User: What is the target, and where does the binder sit?

Reply: It is a UspA domain-containing protein from Bacillaceae, possibly a single domain of it. The site centres on its C-terminal strand, with a neighbouring helix, loops and the N-terminus.

User: The target sequence is: MRKYTNVLVAYDGSDLSMKALNEAITMAKENPALQIDVVTALNPTAQISSAVVYASILNELRKEAVDLLKVVSDVLYEQLPNHVVRTMVLEGNPGNEIVKYANDHERDLIIMGSRGLNGLREWFLGSVSHAVLQRSHCPVLIIK

The starting minibinder, of 63 residues, is: MSLPDDQHVGLAFIPGGKRKLYPDPDDEAEYVELPDEDGSPEEYQAAFERAYEIYRRRRARAQ

Co-folded model of the target and the binder:
């Protein structure tokens, strides 16, 4: 396997995204220079016509994403105390935002589950992983 | 990298624009063609199913 040093993990709390995170941790334990960024993407519905209700829903989604990534951050600090690790909440279309983040932050590998929280078991790819594979300019390691 | 019971399927972009799906990230000798940006979900699924079949065959042979 090629040596990667700037890894991006797409994380949504699903079992497969946890496996993706664990794979990145395993790679980091084998490479002291490896840096891990973990992102979760919010995609608030656009069907809400009230600006006040929309803002309230978005704030709740942000709080949930922050709580999700706090758990990840605690794991990363415990498991990888001497590595550069970072977590970030992205807002927008998940596939677009993941690819944009990887480009903007010069990630050389994306690791993600084949499916997210709501993916059908009989499909290898969920909609987000499909979109990332269509658009990514760096390698993508799919965890199934 | 050791491959556990879970399948790992990597993607490497080759200069010249050809999209390849490598069933084993540690052995680029075997690959399937990955659909381009216009590929349907069904085409992507077929590519991953072929890659998974190769992956399982390699694991069975290694044991």
């Amino acid at each position: 396997m090629r040596k990667y040093t700037n890894v991006l993990v797409a994380y949504d709390g699903s079992d497969l995204s946890m496996k993706a995170l664990n794979e990145a941790i395993t790679m980091a334990k084998e490479n002291p220079a490896l840096q891990i960024d973990v992102v979760t993407a919010l995609n608030p519905t656009a069907q809400i016509s009230s600006a006040v209700v929309y803002a309230s829903i978005l704030n709740e989604l942000r709080k949930e994403a922050v709580d999700l990534l706090k758990v990840v951050s605690d794991v990363l600090y415990e498991q990888l105390p001497n590595h550069v690790v970072r977590t970030m909440v992205l807002e927008g279309n998940p596939g677009n935002e993941i690819v944009k983040y990887a480009n903007d932050h010069e990630r050389d590998l994306i690791i993600m589950g084949s499916r997210g929280l709501n993916g059908l078991r009989e499909w290898f790819l969920g909609s987000v992983s499909h979109a990332v594979l269509q658009r990514s300019h760096c390698p993508v390691l799919i965890i199934k | 990298m050791s491959l556990p019971d879970d399948q790992h399927v990597g993607l490497a972009f080759i200069p010249g624009g050809k999209r390849k799906l490598y069933p084993d990230p540690d052995d680029e000798a075997e690959y399937v063609e990955l659909p381009d940006e216009d590929g349907s979900p069904e085409e992507y699924q077929a590519a991953f199913e072929r890659a998974y079949e190769i992956y399982r065959r390699r694991r069975a042979r290694a044991q």

How are variants judged?

Reply: Each is compared with the current lead, initially the starting design. Structures and outcomes alike are computed predictions, not laboratory measurements.

User: What about tryptophan in place of both His8 and Arg19, on the binder's first and second strands?

Reply: His8 grazes target Ile142 and Ile143, while Arg19 hydrogen-bonds to the backbone of target Leu133. The result is a predicted loss, with no reliable pose. Removing that bond or adding bulk could be responsible.

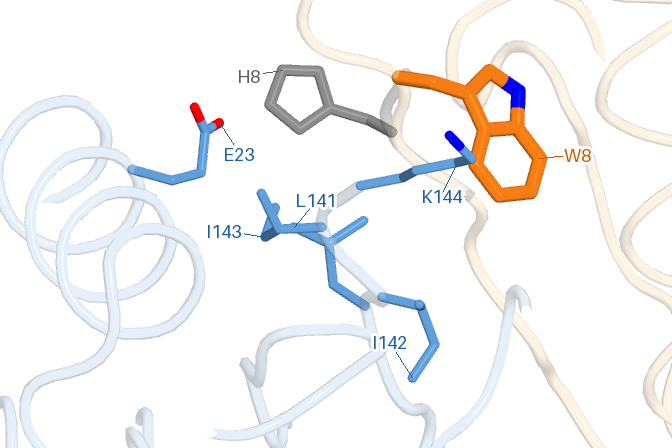
Tryptophan (orange) in place of His8 (gray), with target residues in blue, including Ile142, Ile143 and Lys144. Here and below, any dashes link polar atoms that lie close in one sampled model; the text follows the consensus of the predictions, so the two can differ.

User: And glycine in place of Asp6, with proline in place of Glu28?

Reply: Of these loop residues, Asp6 has no lasting target contact and Glu28 forms a salt bridge with target Arg2. A loss is predicted. Placement becomes uncertain, perhaps because proline cannot supply the charge, though glycine may contribute.

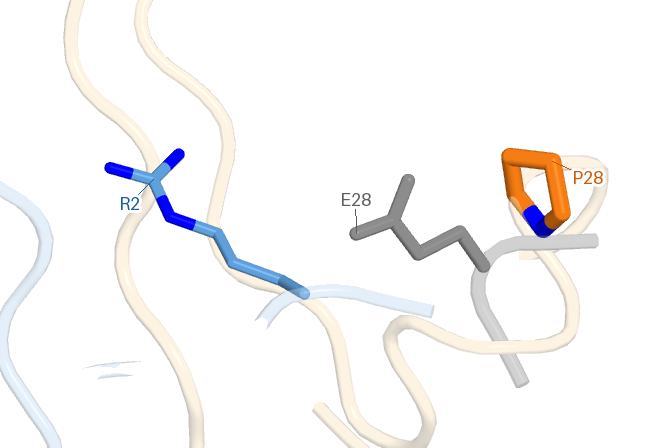
Proline in place of Glu28, with target Arg2.

User: Alanine in place of Val9?

Reply: This first-strand valine lightly touches target Leu141 and Ile142. Shortening it brings a predicted loss and no dependable pose. Valine's branched side chain favors strands, which may matter here.

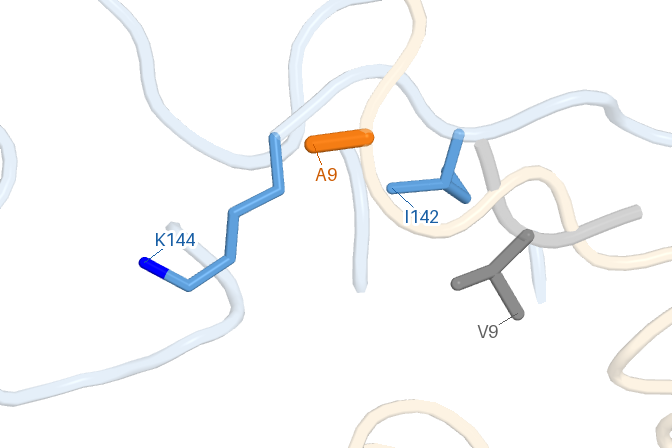
Alanine in place of Val9, overlaid on the earlier pose, with target Ile142 and Lys144.

User: Leucine in place of Ser40?

Reply: Ser40, in the loop just before the binder's helix, brushes target His130. The predicted loss is large, and the binder's position unresolved. So faint a contact does not explain it, though serine may cap the helix.

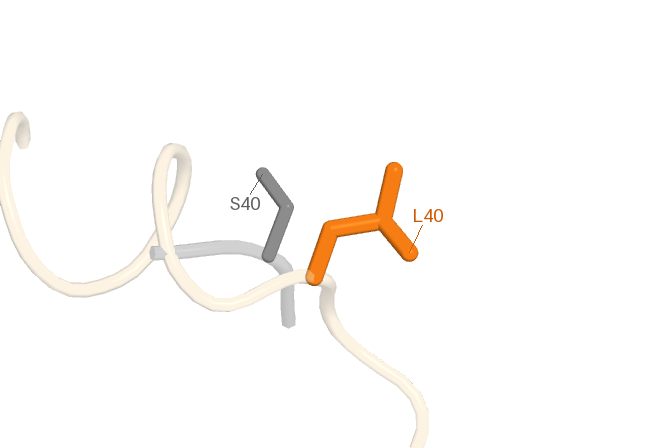
Leucine in place of Ser40, overlaid on the earlier pose, with no target residue close enough to draw.

User: What does serine in place of Tyr44 do?

Reply: From the binder's helix, Tyr44 nestles against target Leu125, His130, Leu133 and Gln134. Serine gives a predicted loss. No trustworthy pose emerges, plausibly because serine cannot cover the ring's footprint.

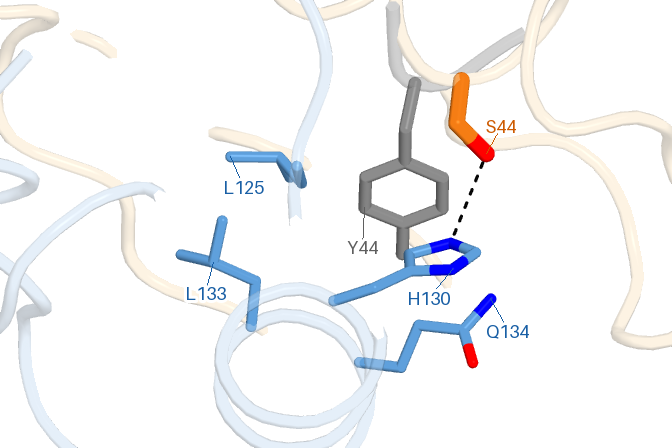
Serine in place of Tyr44, with target Leu125, His130, Leu133 and Gln134.

User: Leucine in place of Phe48?

Reply: One helical turn along, Phe48 rests on target Phe124, Leu125, Leu133 and Ile142. This is a large predicted loss, without a settled pose. That hydrophobic patch seems to need more surface than leucine offers.

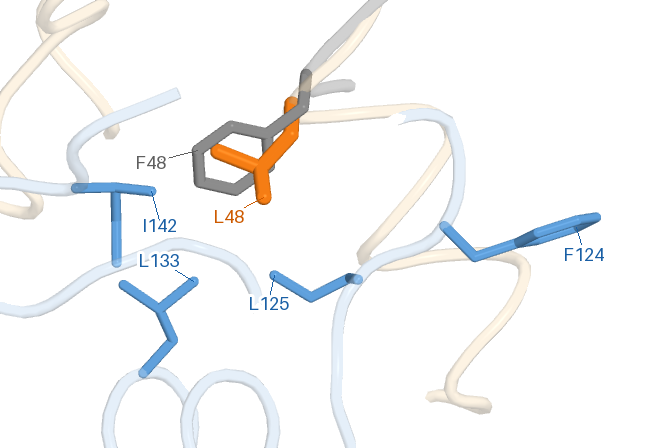
Leucine in place of Phe48, with target Phe124, Leu125, Leu133 and Ile142.

User: Methionine in place of Gln7, plus lysine in place of Glu37?

Reply: Both sit in loops: Gln7 skims target Ile143 and Lys144, and the Glu37 backbone hydrogen-bonds to target Gln134. The pair yields a predicted loss and uncertain docking. Lysine could keep a backbone bond, so the cause is unclear.

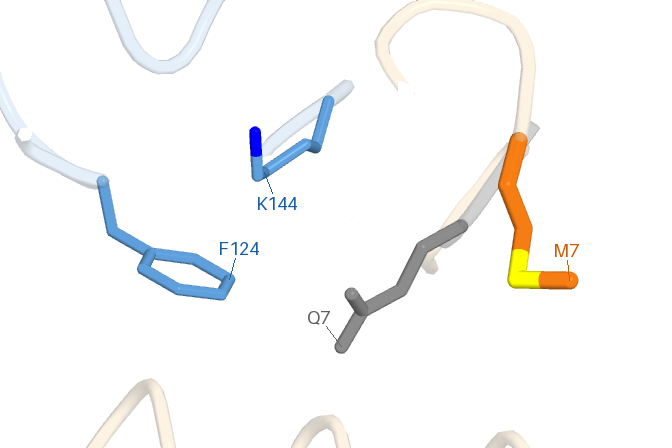
Methionine in place of Gln7, overlaid on the earlier pose, with target Phe124 and Lys144.

User: How about leucine in place of Tyr44?

Reply: This puts an aliphatic group where the ring meets target Leu125, His130, Leu133 and Gln134. A large loss is predicted, with no reliable placement. Hydrophobicity alone apparently cannot replace tyrosine's shape and hydroxyl.

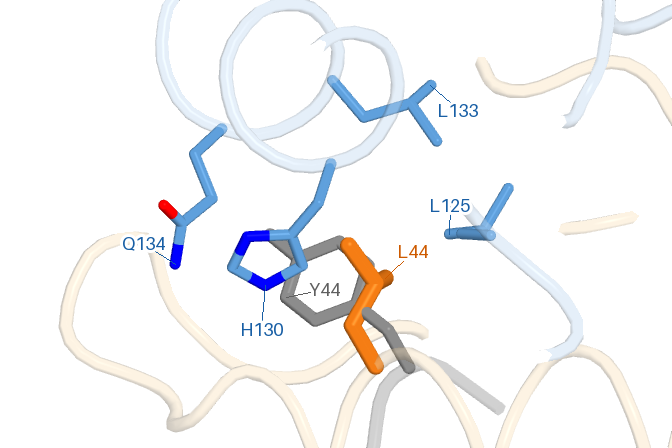
Leucine in place of Tyr44, with target Leu125, His130, Leu133 and Gln134.

User: Lysine in place of Gln45?

Reply: This helix glutamine leans on target Trp123 and hydrogen-bonds to the backbone of target Glu122. The variant suffers a large predicted loss and has no clear pose. A neutral amide, both donor and acceptor, may suit this target loop better than a charge.

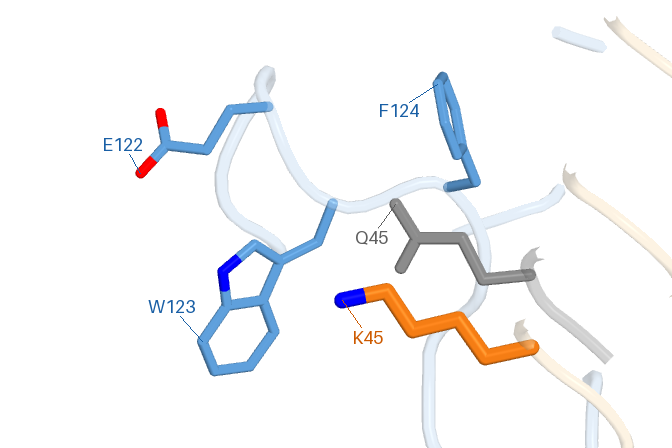
Lysine in place of Gln45, with target Glu122, Trp123 and Phe124.

User: Glutamate in place of Phe13, with glutamine in place of Pro41?

Reply: Phe13, on the first strand, contacts target Pro139; Pro41, starting the helix, contacts target His130. Together the mutations bring a predicted gain, and this variant becomes the current lead.

Glu13 forms a salt bridge with target Arg2. Gln41 still lies against target His130, bonds to it through its own backbone, and hydrogen-bonds to the backbone of target Leu125. Binder Pro15 now meets target Cys138 and Pro139, and binder Gln45 shifts its bond from target Glu122 to Trp123. Binder Glu42 and Phe48 lose contact with target Trp123 and Phe124, respectively. The new polar pairings probably help, and glutamine has the backbone NH that proline lacks, but neither mutation can be credited alone.

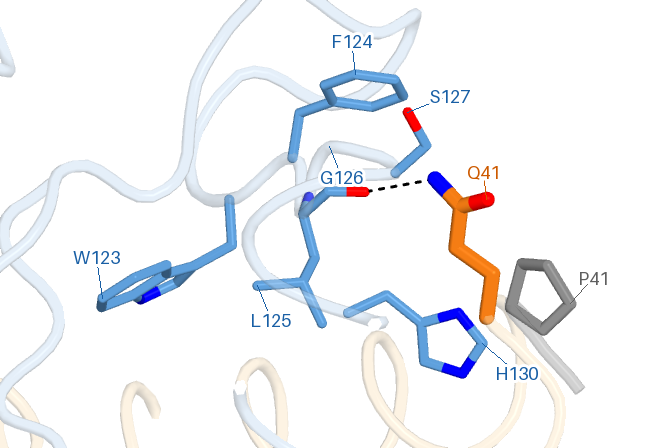
Glutamine in place of Pro41, with target Leu125, Gly126, Ser127 and His130.

User: On that lead, glutamate in place of His8 and arginine in place of Ile14?

Reply: His8 now lies against target Lys144, their backbones hydrogen-bonded. Loop residue Ile14 grazes target Leu133, Ser136, Cys138 and Val140. The prediction is a large loss, with docking unresolved. Arginine may fit poorly on that mostly nonpolar surface, though either mutation could be responsible.

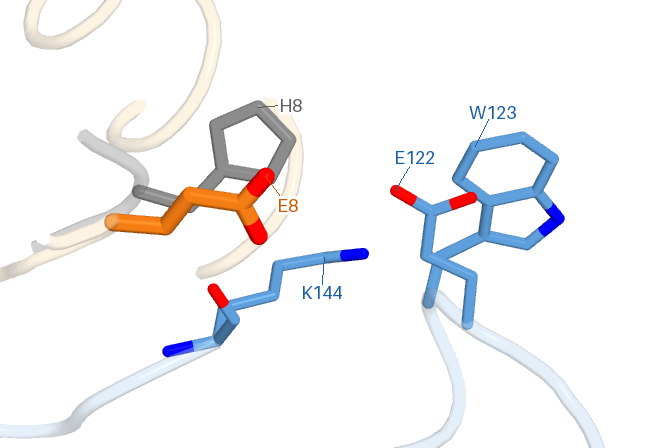
Glutamate in place of His8, with target Glu122, Trp123 and Lys144.

User: Isoleucine in place of Leu11, and valine in place of Glu49?

Reply: Strand residue Leu11 sits against target Leu141, and helix residue Glu49 just reaches target Trp123. They produce a large predicted loss. Ile11 touches target Pro139 as well as Leu141, but Val49 has no stable partner. Binder Phe48 and Tyr52 leave target Trp123, and binder Asp26 stops resting on target Met1. Valine may unsettle the helix, although its effect is not isolated.

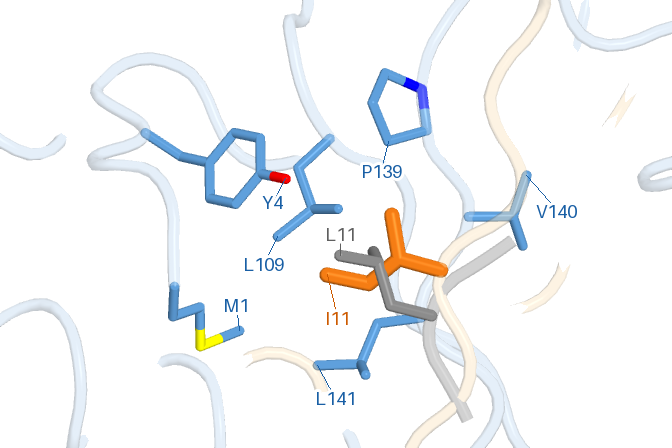
Isoleucine in place of Leu11, with target Tyr4, Leu109, Pro139 and Leu141.

User: Phenylalanine in place of Val9, with tryptophan in place of Tyr44?

Reply: In the current lead, Val9 contacts target Leu141 and Ile143, while Tyr44 still covers target Leu125, His130, Leu133 and Gln134. Enlarging both means a large predicted loss. No credible pose remains, suggesting crowding at one or both positions.

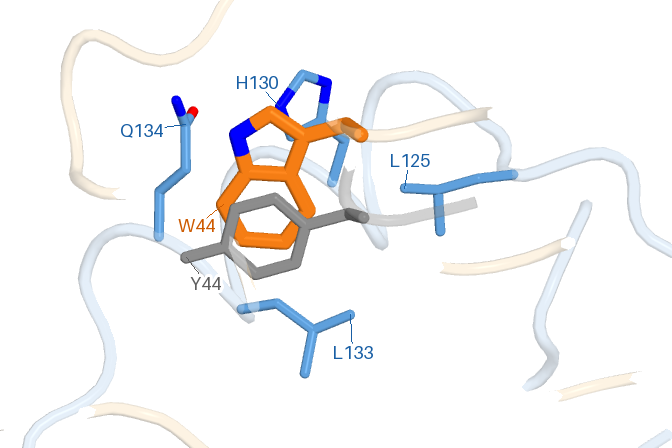
Tryptophan in place of Tyr44, with target Leu125, His130, Leu133 and Gln134.

User: What about alanine in place of Val9 in this background?

Reply: It trims the side chain lying on target Leu141 and Ile143. This time the predicted loss is large, again without a firm pose. Valine probably supplies both packing and strand stability.

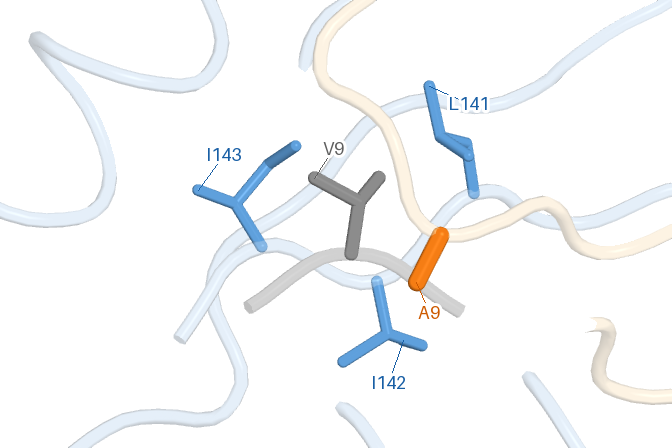
Alanine in place of Val9, overlaid on the earlier pose, with target Leu141, Ile142 and Ile143.

User: And leucine in place of Tyr44 here?

Reply: The ring's partners remain target Leu125, His130, Leu133 and Gln134. Once more a large loss is predicted, and placement is doubtful. The lead's added polar contacts apparently cannot compensate for the missing tyrosine.

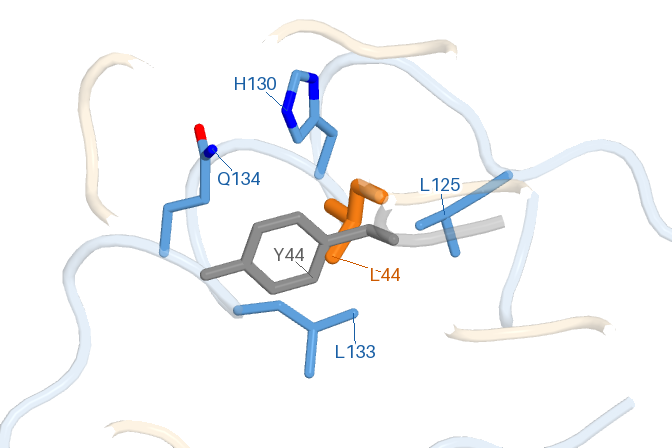
Leucine in place of Tyr44, with target Leu125, His130, Leu133 and Gln134.

User: Phenylalanine in place of Gly10?

Reply: Gly10, on the first strand, shares a backbone hydrogen bond with target Ile142. This mutation gives a large predicted gain and joins the current lead. Phe10 keeps the bond and lays its ring against target Lys144. Binder Ala12 and Pro25 gain packing with target Val140 and Leu141, respectively, while binder His8 and Phe48 lose theirs with target Lys144 and Trp123. Phenylalanine likely steadies the strand while covering lysine's hydrocarbon stem.

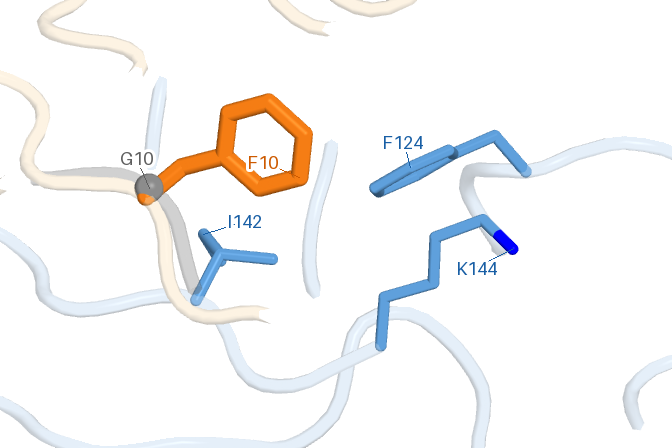
Phenylalanine in place of Gly10, with target Phe124, Ile142 and Lys144.

User: Which design is best overall?

Reply: The one carrying Phe10, Glu13 and Gln41, a large predicted gain over the start with a confidently modelled interface: MSLPDDQHVFLAEIPGGKRKLYPDPDDEAEYVELPDEDGSQEEYQAAFERAYEIYRRRRARAQ

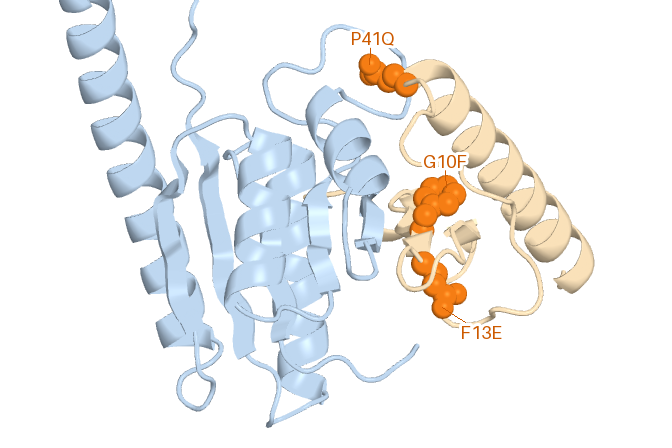
The final complex, with the target pale blue, the binder pale orange and side chains changed from the start as orange spheres.

User: What does this target want from a binder?

Reply: The predictions favor a binder strand whose positions 8, 10 and 12 pair backbones with target Lys144, Ile142 and Val140, with valine at 9 and phenylalanine at 10 adding packing. On the binder's helix, they favor aromatic Tyr44 and Phe48 over target Leu125 and Leu133, and a neutral amide at 45 to bond with the target loop's backbone. Binder Glu13 and Gln41 are favored as a pair, the first joining binder Glu28 at target Arg2, the second reaching target Leu125 and His130.

They disfavor shrinking binder positions 9, 44 or 48, leucine at 40 and lysine at 45. Enlarging 9 and 44 together is also disfavored, though paired mutations like these leave each position's share unknown.